Side-chain changes in a minibinder against an SCP2 domain

The binder covers a largely nonpolar, helical surface, edged by loops and a few polar side chains, on an SCP2 domain-containing protein from an Acidimicrobiales bacterium. All structures and binding effects described here are calculated, and none is measured.

Target sequence: MADTEALDWITPLAARGPVPGLARPLRLSYVVPKTADGDLSFSATFEPADGDGGGDGDEADEVELTAVPKVADLLASGASTPNVAWMSGKLKVASGPTGPLLAVLALADSVAAAG

Starting binder, 77 residues: NKMSPAFIKELIEFLKELFGDDVEDELEEIVSGSNSDERIVEKFIELLEKYAGRAKDEERFKRALEFLKFYARLLKA

The predicted pose of the binder on its target:
């Protein structure tokens, strides 16, 4: 098992359940290359909160995110937020459509309300 | 959904970097003077459009506008 501390900001999002504002399932990958523990990666499928359940349940958008290790550490500690990191270009879209990503970024901002 | 204080703070710093520190007072007045996150986001969109010609980075400006417009729609839903 890879060291997941650098992934701490994104791992809980997969457990939040259905995602508001998402139109189709989203397979999201997040890769942090060249950490002290090697390349770290996360992958999960996020489901729409209020869809008709999609006609064909096996079709999903695919998005890959990447960040350098220093940025991943800032996101994990909470010193940076994912939304602003993406706006700033520090959290990058390596592939895939931006639209579905925005729903997950909005979800990341709302996680603190669980307290 | 509610915007976290951390996000609002970082968004203000991001917008100051994008347009210049002199927008800080206007940004803080928007946050303190608005009664909902939806209103804050709408006013931030208006500010982005007002200062589009001052943006120091076109791609960061476009991403910020794209996200805030999406978020405004989400908050209305």
């Amino acid at each position: 098992m890879a060291d997941t501390e650098a992934l701490d900001w994104i791992t809980p999002l997969a457990a939040r359940g259905p995602v508001p504002g998402l139109a189709r399932p989203l397979r999201l990958s997040y890769v942090v290359p060249k950490t002290a523990d090697g390349d770290l990666s996360f992958s999960a499928t996020f489901e729409p909160a209020d869809g008709d359940g999609g006609g064909d349940g096996d079709e999903a958008d695919e998005v890959e995110l990447t960040a350098v290790p220093k940025v991943a550490d800032l996101l994990a500690s909470g010193a940076s937020t994912p939304n602003v990191a993406w706006m700033s270009g520090k959290l990058k879209v390596a592939s895939g459509p931006t639209g579905p990503l925005l729903a997950v970024l909005a979800l990341a901002d709302s996680v603190a309300a669980a307290g | 959904n509610k915007m976290s204080p951390a996000f609002i703070k970082e968004l203000i710093e991001f917008l100051k970097e994008l347009f210049g520190d002199d927008v800080e007072d206007e940004l803080e007045e928007i946050v303190s003077g608005s009664n909902s996150d939806e209103r804050i986001v709408e006013k931030f969109i208006e500010l982005l459009e007002k200062y589009a010609g001052r943006a120091k980075d076109e791609e960061r400006f476009k991403r910020a506008l794209e996200f805030l417009k999406f978020y405004a729609r989400l908050l209305k839903a």

The binder's first helix lies against the target's Ser80, Thr81, Val84 and Met87. Its fourth helix runs from the target's Ser88 across Leu102 and Ala106 to Pro20, and its N-terminal loop meets Asp109. Each step changes the binder and is compared with the parent sequence, the best design up to that point.

1. Phenylalanine 67 to tyrosine, in the fourth helix, gives a predicted gain. The ring stays against the target's Asn83, Met87, Leu105 and Ala106, gives up Leu102, and now hydrogen-bonds to Asn83. The added hydroxyl probably suits this polar spot in a nonpolar patch. Elsewhere, binder Glu66 gains a hydrogen bond to Thr98 and binder Tyr71 loses its bond to Asp109. Tyr67 enters the parent sequence.

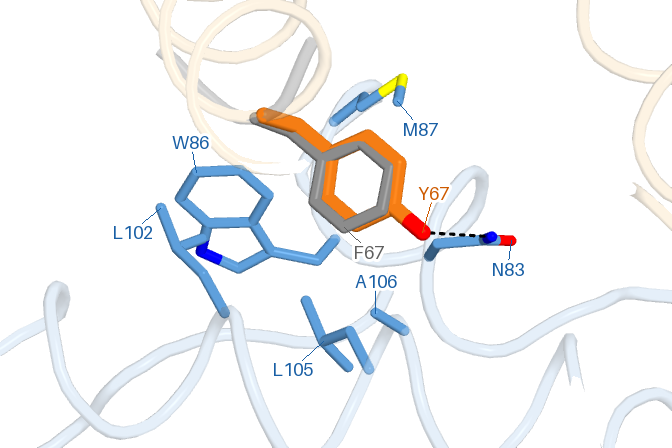
Phenylalanine 67 to tyrosine near Asn83, Met87, Leu105 and Ala106, with the old side chain gray, the new one orange and target residues blue. Here and below, any dashes link polar atoms that lie close in one sampled model; some don't hold up in repeat predictions, and the text doesn't count them.

2. Tyrosine 67 to tryptophan is predicted to be harmless, with no clear gain. The indole trades the hydrogen bond to the target's Asn83 for one to the Leu102 backbone and still touches Met87 and Ala106. An aromatic ring with a hydrogen-bond donor seems to serve in either form. Tyr67 stays.

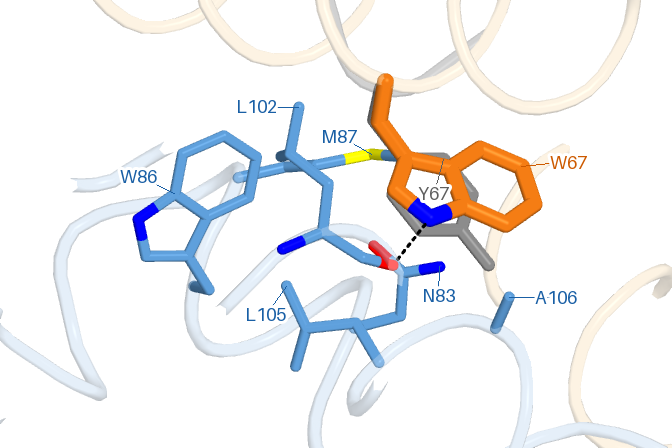
Tyrosine 67 to tryptophan among the target's Asn83, Met87, Leu102 and Ala106.

3. Serine 4 to asparagine, with alanine 64 to leucine, brings a large predicted loss. In the N-terminal loop, Asn4 keeps a backbone link to the target's Asp109 but loses serine's side-chain bond and its contact with Ala112 and Ala113. In the fourth helix, Leu64 presses on Met87, which alanine only grazed, while binder Phe7 and Leu11 lose that residue. Crowding around Met87 is plausible, though the two changes cannot be separated.

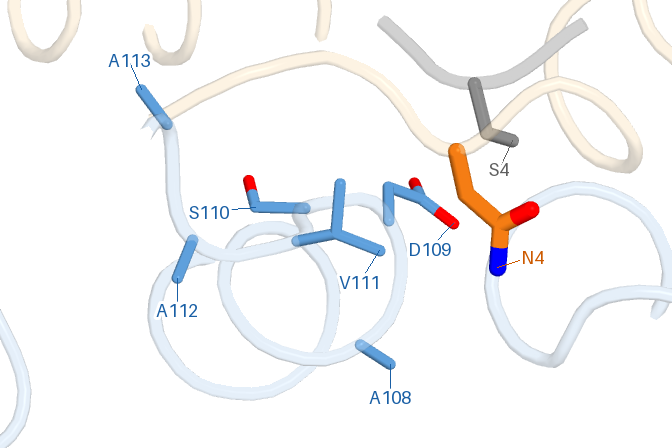
Serine 4 to asparagine beside the target's Asp109, Val111, Ala112 and Ala113.

4. Glutamate 66 to arginine and phenylalanine 70 to methionine, both in the fourth helix, are together predicted to impair binding. Arg66 touches the target's Thr98 and Leu102 but lacks glutamate's hydrogen bond to Thr98. Met70 keeps Leu102 and exchanges Ala103 for Ala106. Either the missing bond or the missing flat ring could be responsible.

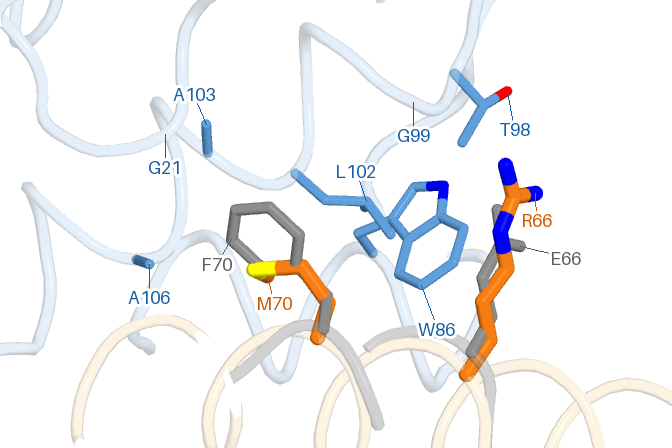
Glutamate 66 to arginine and phenylalanine 70 to methionine, with the target's Thr98, Leu102, Ala103 and Ala106.

5. With methionine 3 to leucine and arginine 60 to glutamate, the design is predicted to bind worse. Loop position 3 only brushes the target in either form. In the fourth helix, Glu60 still touches the target's Ser88 but cannot donate arginine's hydrogen bond to its backbone. That is the likelier cause, although neither change is tested alone.

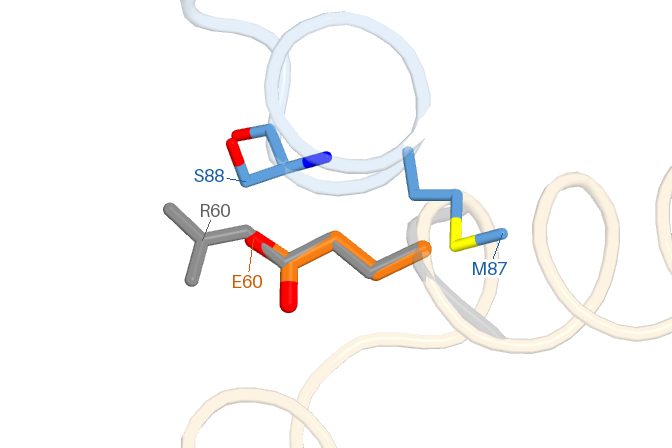
Arginine 60 to glutamate next to the target's Met87 and Ser88.

6. Phenylalanine 70 to valine is strongly disfavored by the calculation. The ring spans the target's Leu102 and Ala103, whereas valine reaches only Leu102. Binder Phe14 also loses Ser88, and binder Arg63 its bond to the Met87 backbone. Nonpolar character alone appears insufficient here.

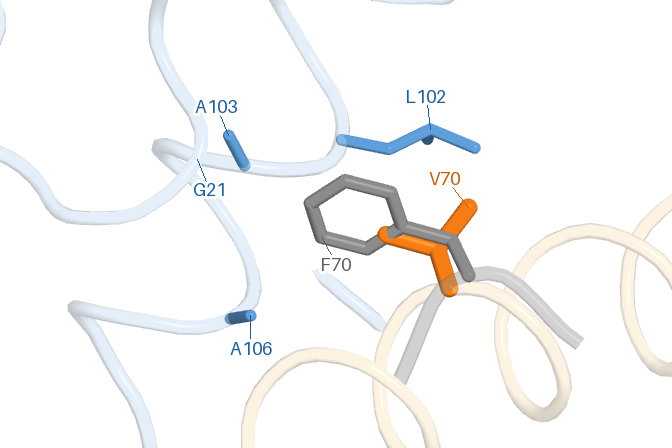
Phenylalanine 70 to valine opposite the target's Leu102 and Ala103.

7. Phenylalanine 70 to alanine also gives a large predicted loss. The methyl group retains the target's Leu102 but not Ala103. Binder Leu74 picks up Ala106, which apparently cannot make up for the surface the ring covered.

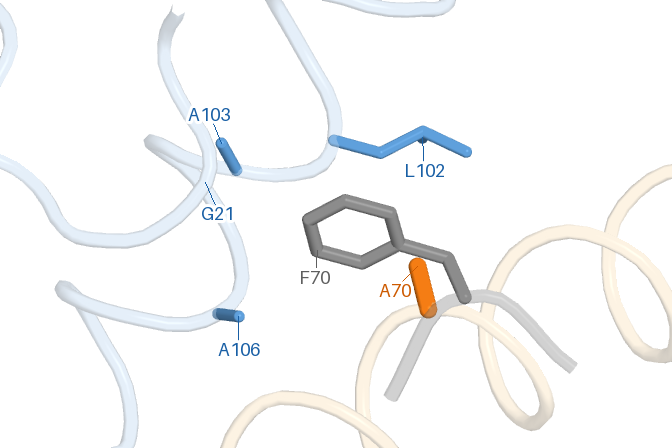
Phenylalanine 70 to alanine, with the target's Leu102, Ala103 and Ala106.

8. Phenylalanine 70 to glutamine is predicted to bind much worse. Despite its greater length than valine or alanine, glutamine likewise touches only the target's Leu102. Its amide finds no hydrogen-bond partner on the target, probably making it a poor match for this nonpolar patch.

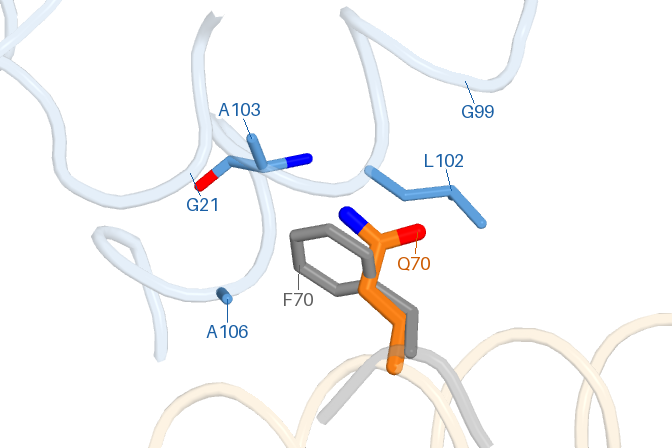
Glutamine in place of phenylalanine 70, near the target's Leu102 and Ala103.

9. Phenylalanine 14 to glutamine, in the first helix, is predicted to be harmful. Gln14 stays against the target's Met87 and Ser88 and adds a hydrogen bond to the Ser88 backbone, but loses Val84. Binder Leu11 also parts from Met87. The new bond seems worth less than the ring's nonpolar cover.

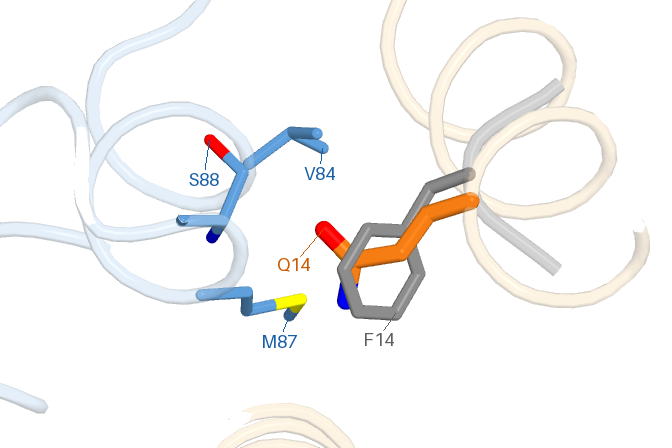
Phenylalanine 14 to glutamine beside the target's Val84, Met87 and Ser88.

10. Arginine 63 to leucine, with tyrosine 71 to lysine, produces a predicted loss. Both lie in the fourth helix. Leu63 still touches the target's Trp86 and Met87 but cannot hydrogen-bond to their backbone as arginine does. Lys71 gives up tyrosine's contact with Ala106 and forms a salt bridge with Asp109, while binder Ser4 loses its side-chain bond to that aspartate. The salt bridge does not rescue the pair, and each change's share is unknown.

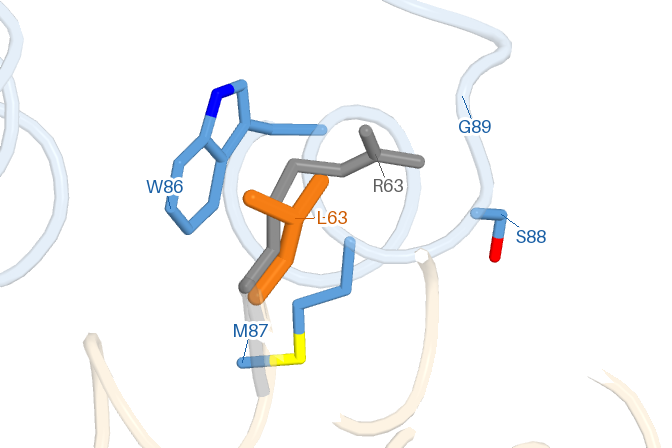
Arginine 63 to leucine at the target's Trp86 and Met87.

11. Arginine 63 to phenylalanine, on its own, is predicted to impair binding severely. The ring rests against the target's Trp86 and Met87, but the backbone hydrogen bonds are gone. These residues sit near the end of a helix, where free carbonyls welcome a positively charged donor, which probably explains arginine's value.

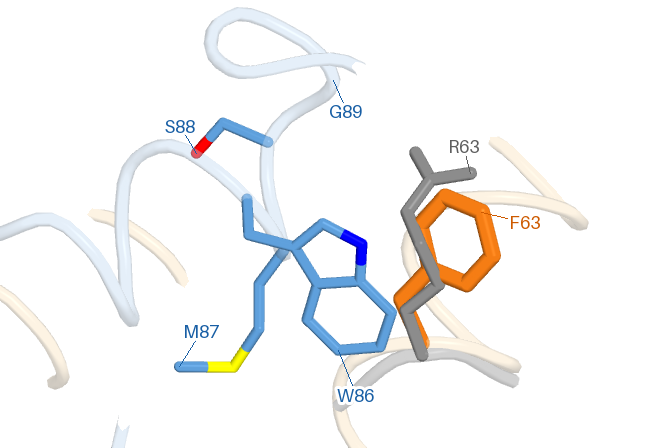
Arginine 63 to phenylalanine, with the target's Trp86, Met87 and Ser88.

12. Arginine 63 to tryptophan plus glutamate 66 to tyrosine gives a large predicted loss. Trp63 touches the target's Trp86 and Met87 without bonding to their backbone. Tyr66 keeps Leu102 but drops the bond to Thr98. The result fits a need for arginine at position 63, though Tyr66 may contribute.

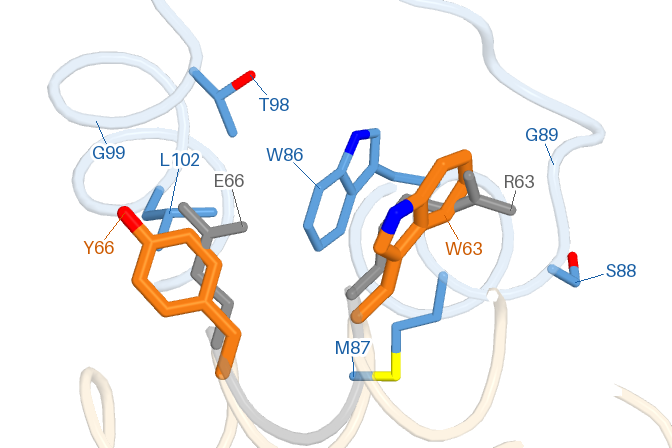
Arginine 63 to tryptophan and glutamate 66 to tyrosine, near the target's Trp86, Met87, Thr98 and Leu102.

13. Serine 4 to histidine is disfavored by the calculation. Serine bonds to the target's Asp109 through both backbone and side chain and nestles against Ala112 and Ala113. Histidine replaces all this with a hydrogen bond to the Ala112 backbone. As with asparagine, a larger side chain seems to fit less well.

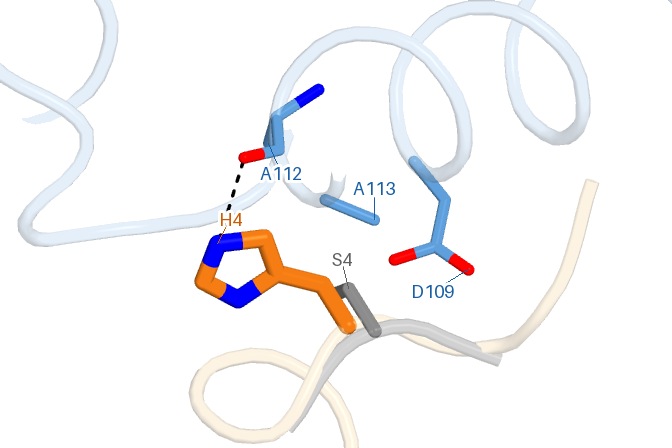
Serine 4 to histidine beside the target's Asp109, Ala112 and Ala113.

14. Glutamate 10 to tyrosine, combined with phenylalanine 70 to valine, is predicted to bind far worse. In the first helix, Tyr10 abandons glutamate's hydrogen bonds to the target's Thr81 and bonds to the backbone of Gly78 and Ala79 instead. Val70 again misses Ala103. Since valine alone gives a large predicted loss, little can be concluded about Tyr10.

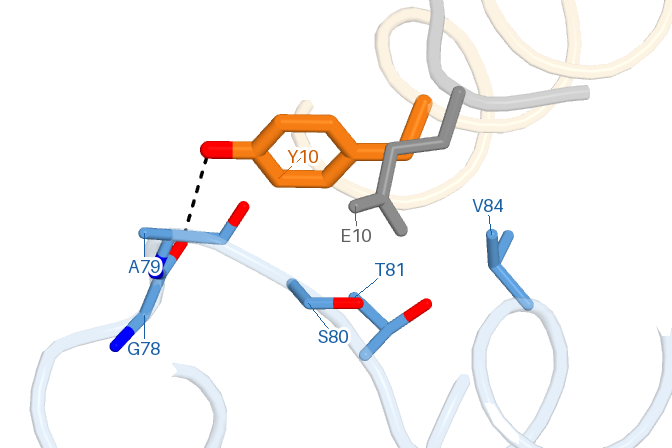
Glutamate 10 to tyrosine along the target's Gly78, Ala79, Ser80 and Thr81.

15. For phenylalanine 70 to aspartate, the predicted loss is large. Asp70 touches the target's Leu102 but not Ala103, and placing a charge against this nonpolar surface is probably costly. Nearby, binder Tyr67 loses Ala106 and binder Leu74 loses Pro20.

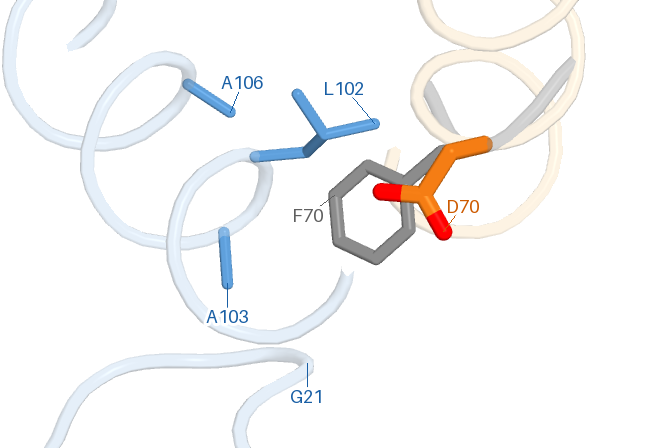
Phenylalanine 70 to aspartate facing the target's Leu102 and Ala103.

16. Alanine 6 to lysine, with glutamate 46 to lysine, is predicted to improve binding. In the first helix, alanine only skims the target's Thr81, whereas Lys6 lies along Ala79 and Thr81 and hydrogen-bonds to the Ala79 backbone. Position 46, in the third helix, has no lasting target contact before or after. Lys6 offers the more direct explanation, but both changes add positive charge toward an acidic target, so neither can take sole credit. Binder Glu66 loses its bond to Thr98, suggesting that bond is dispensable. Both lysines join the parent sequence.

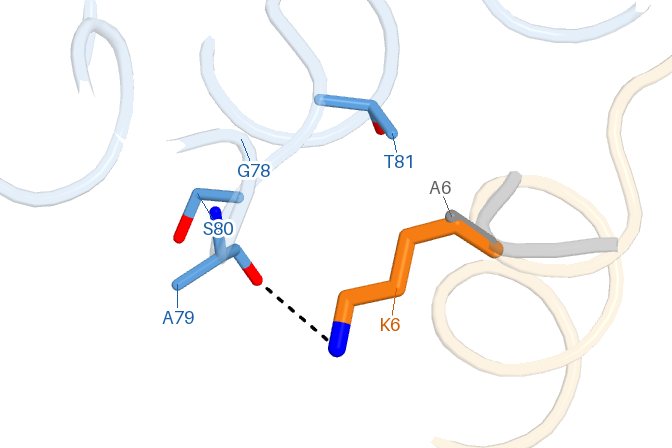
Alanine 6 to lysine by the target's Ala79, Ser80 and Thr81.

17. Lysine 2 to arginine is predicted to be neutral. Lysine rests on the target's Ala113, while arginine makes only glancing contact with Asp109, Ser110 and Ala113. This loop position seems to tolerate either basic residue, and the parent sequence keeps lysine.

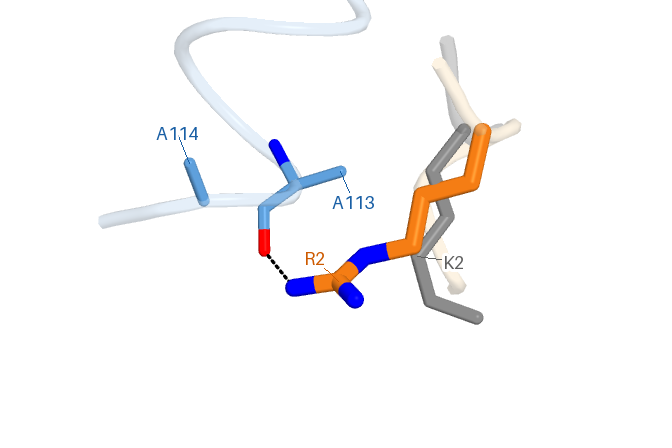
Lysine 2 to arginine near the target's Ala113 and Ala114.

The best design comes from step 16 and carries Lys6, Lys46 and Tyr67. It is predicted to bind far better than the starting binder, and its interface is modelled with confidence.

Final binder: NKMSPKFIKELIEFLKELFGDDVEDELEEIVSGSNSDERIVEKFIKLLEKYAGRAKDEERFKRALEYLKFYARLLKA

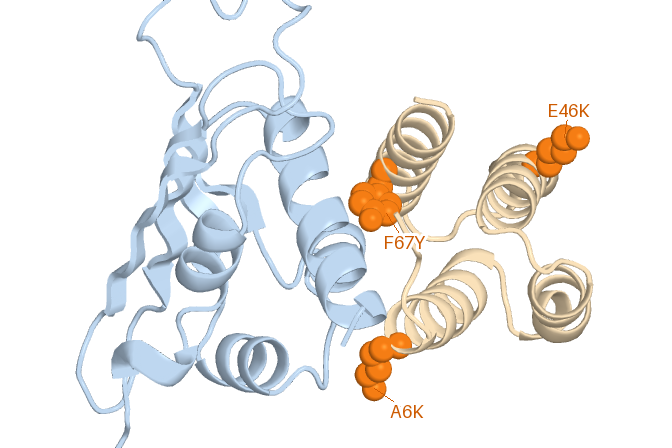
The final complex, with the target pale blue, the binder pale orange and side chains that differ from the start as orange spheres.

The predictions favor aromatic cover over this target's nonpolar surface. Binder position 70 does best as phenylalanine across the target's Leu102 and Ala103, and position 14 as phenylalanine over Val84 and Met87. Position 67 prefers a ring that can also donate a hydrogen bond, either tyrosine or tryptophan. Binder Phe7 and Leu11 complete the cover of Met87, though neither is varied.

Around that core, the predictions favor well-placed polar groups: binder Arg63 at the backbone of the target's Trp86 and Met87, and a small serine at position 4 beside Asp109. Support for binder Arg60 at Ser88, and for Lys6 at Ala79 along with the more distant Lys46, comes only from paired changes. Binder Glu10 bonds to Thr81, but its worth is not isolated.

The calculation argues against small or polar residues at binder position 70, glutamine at 14, nonpolar replacements for Arg63 and added bulk at 4. A new hydrogen bond or salt bridge is no assurance of a predicted gain when existing contacts are given up to make it.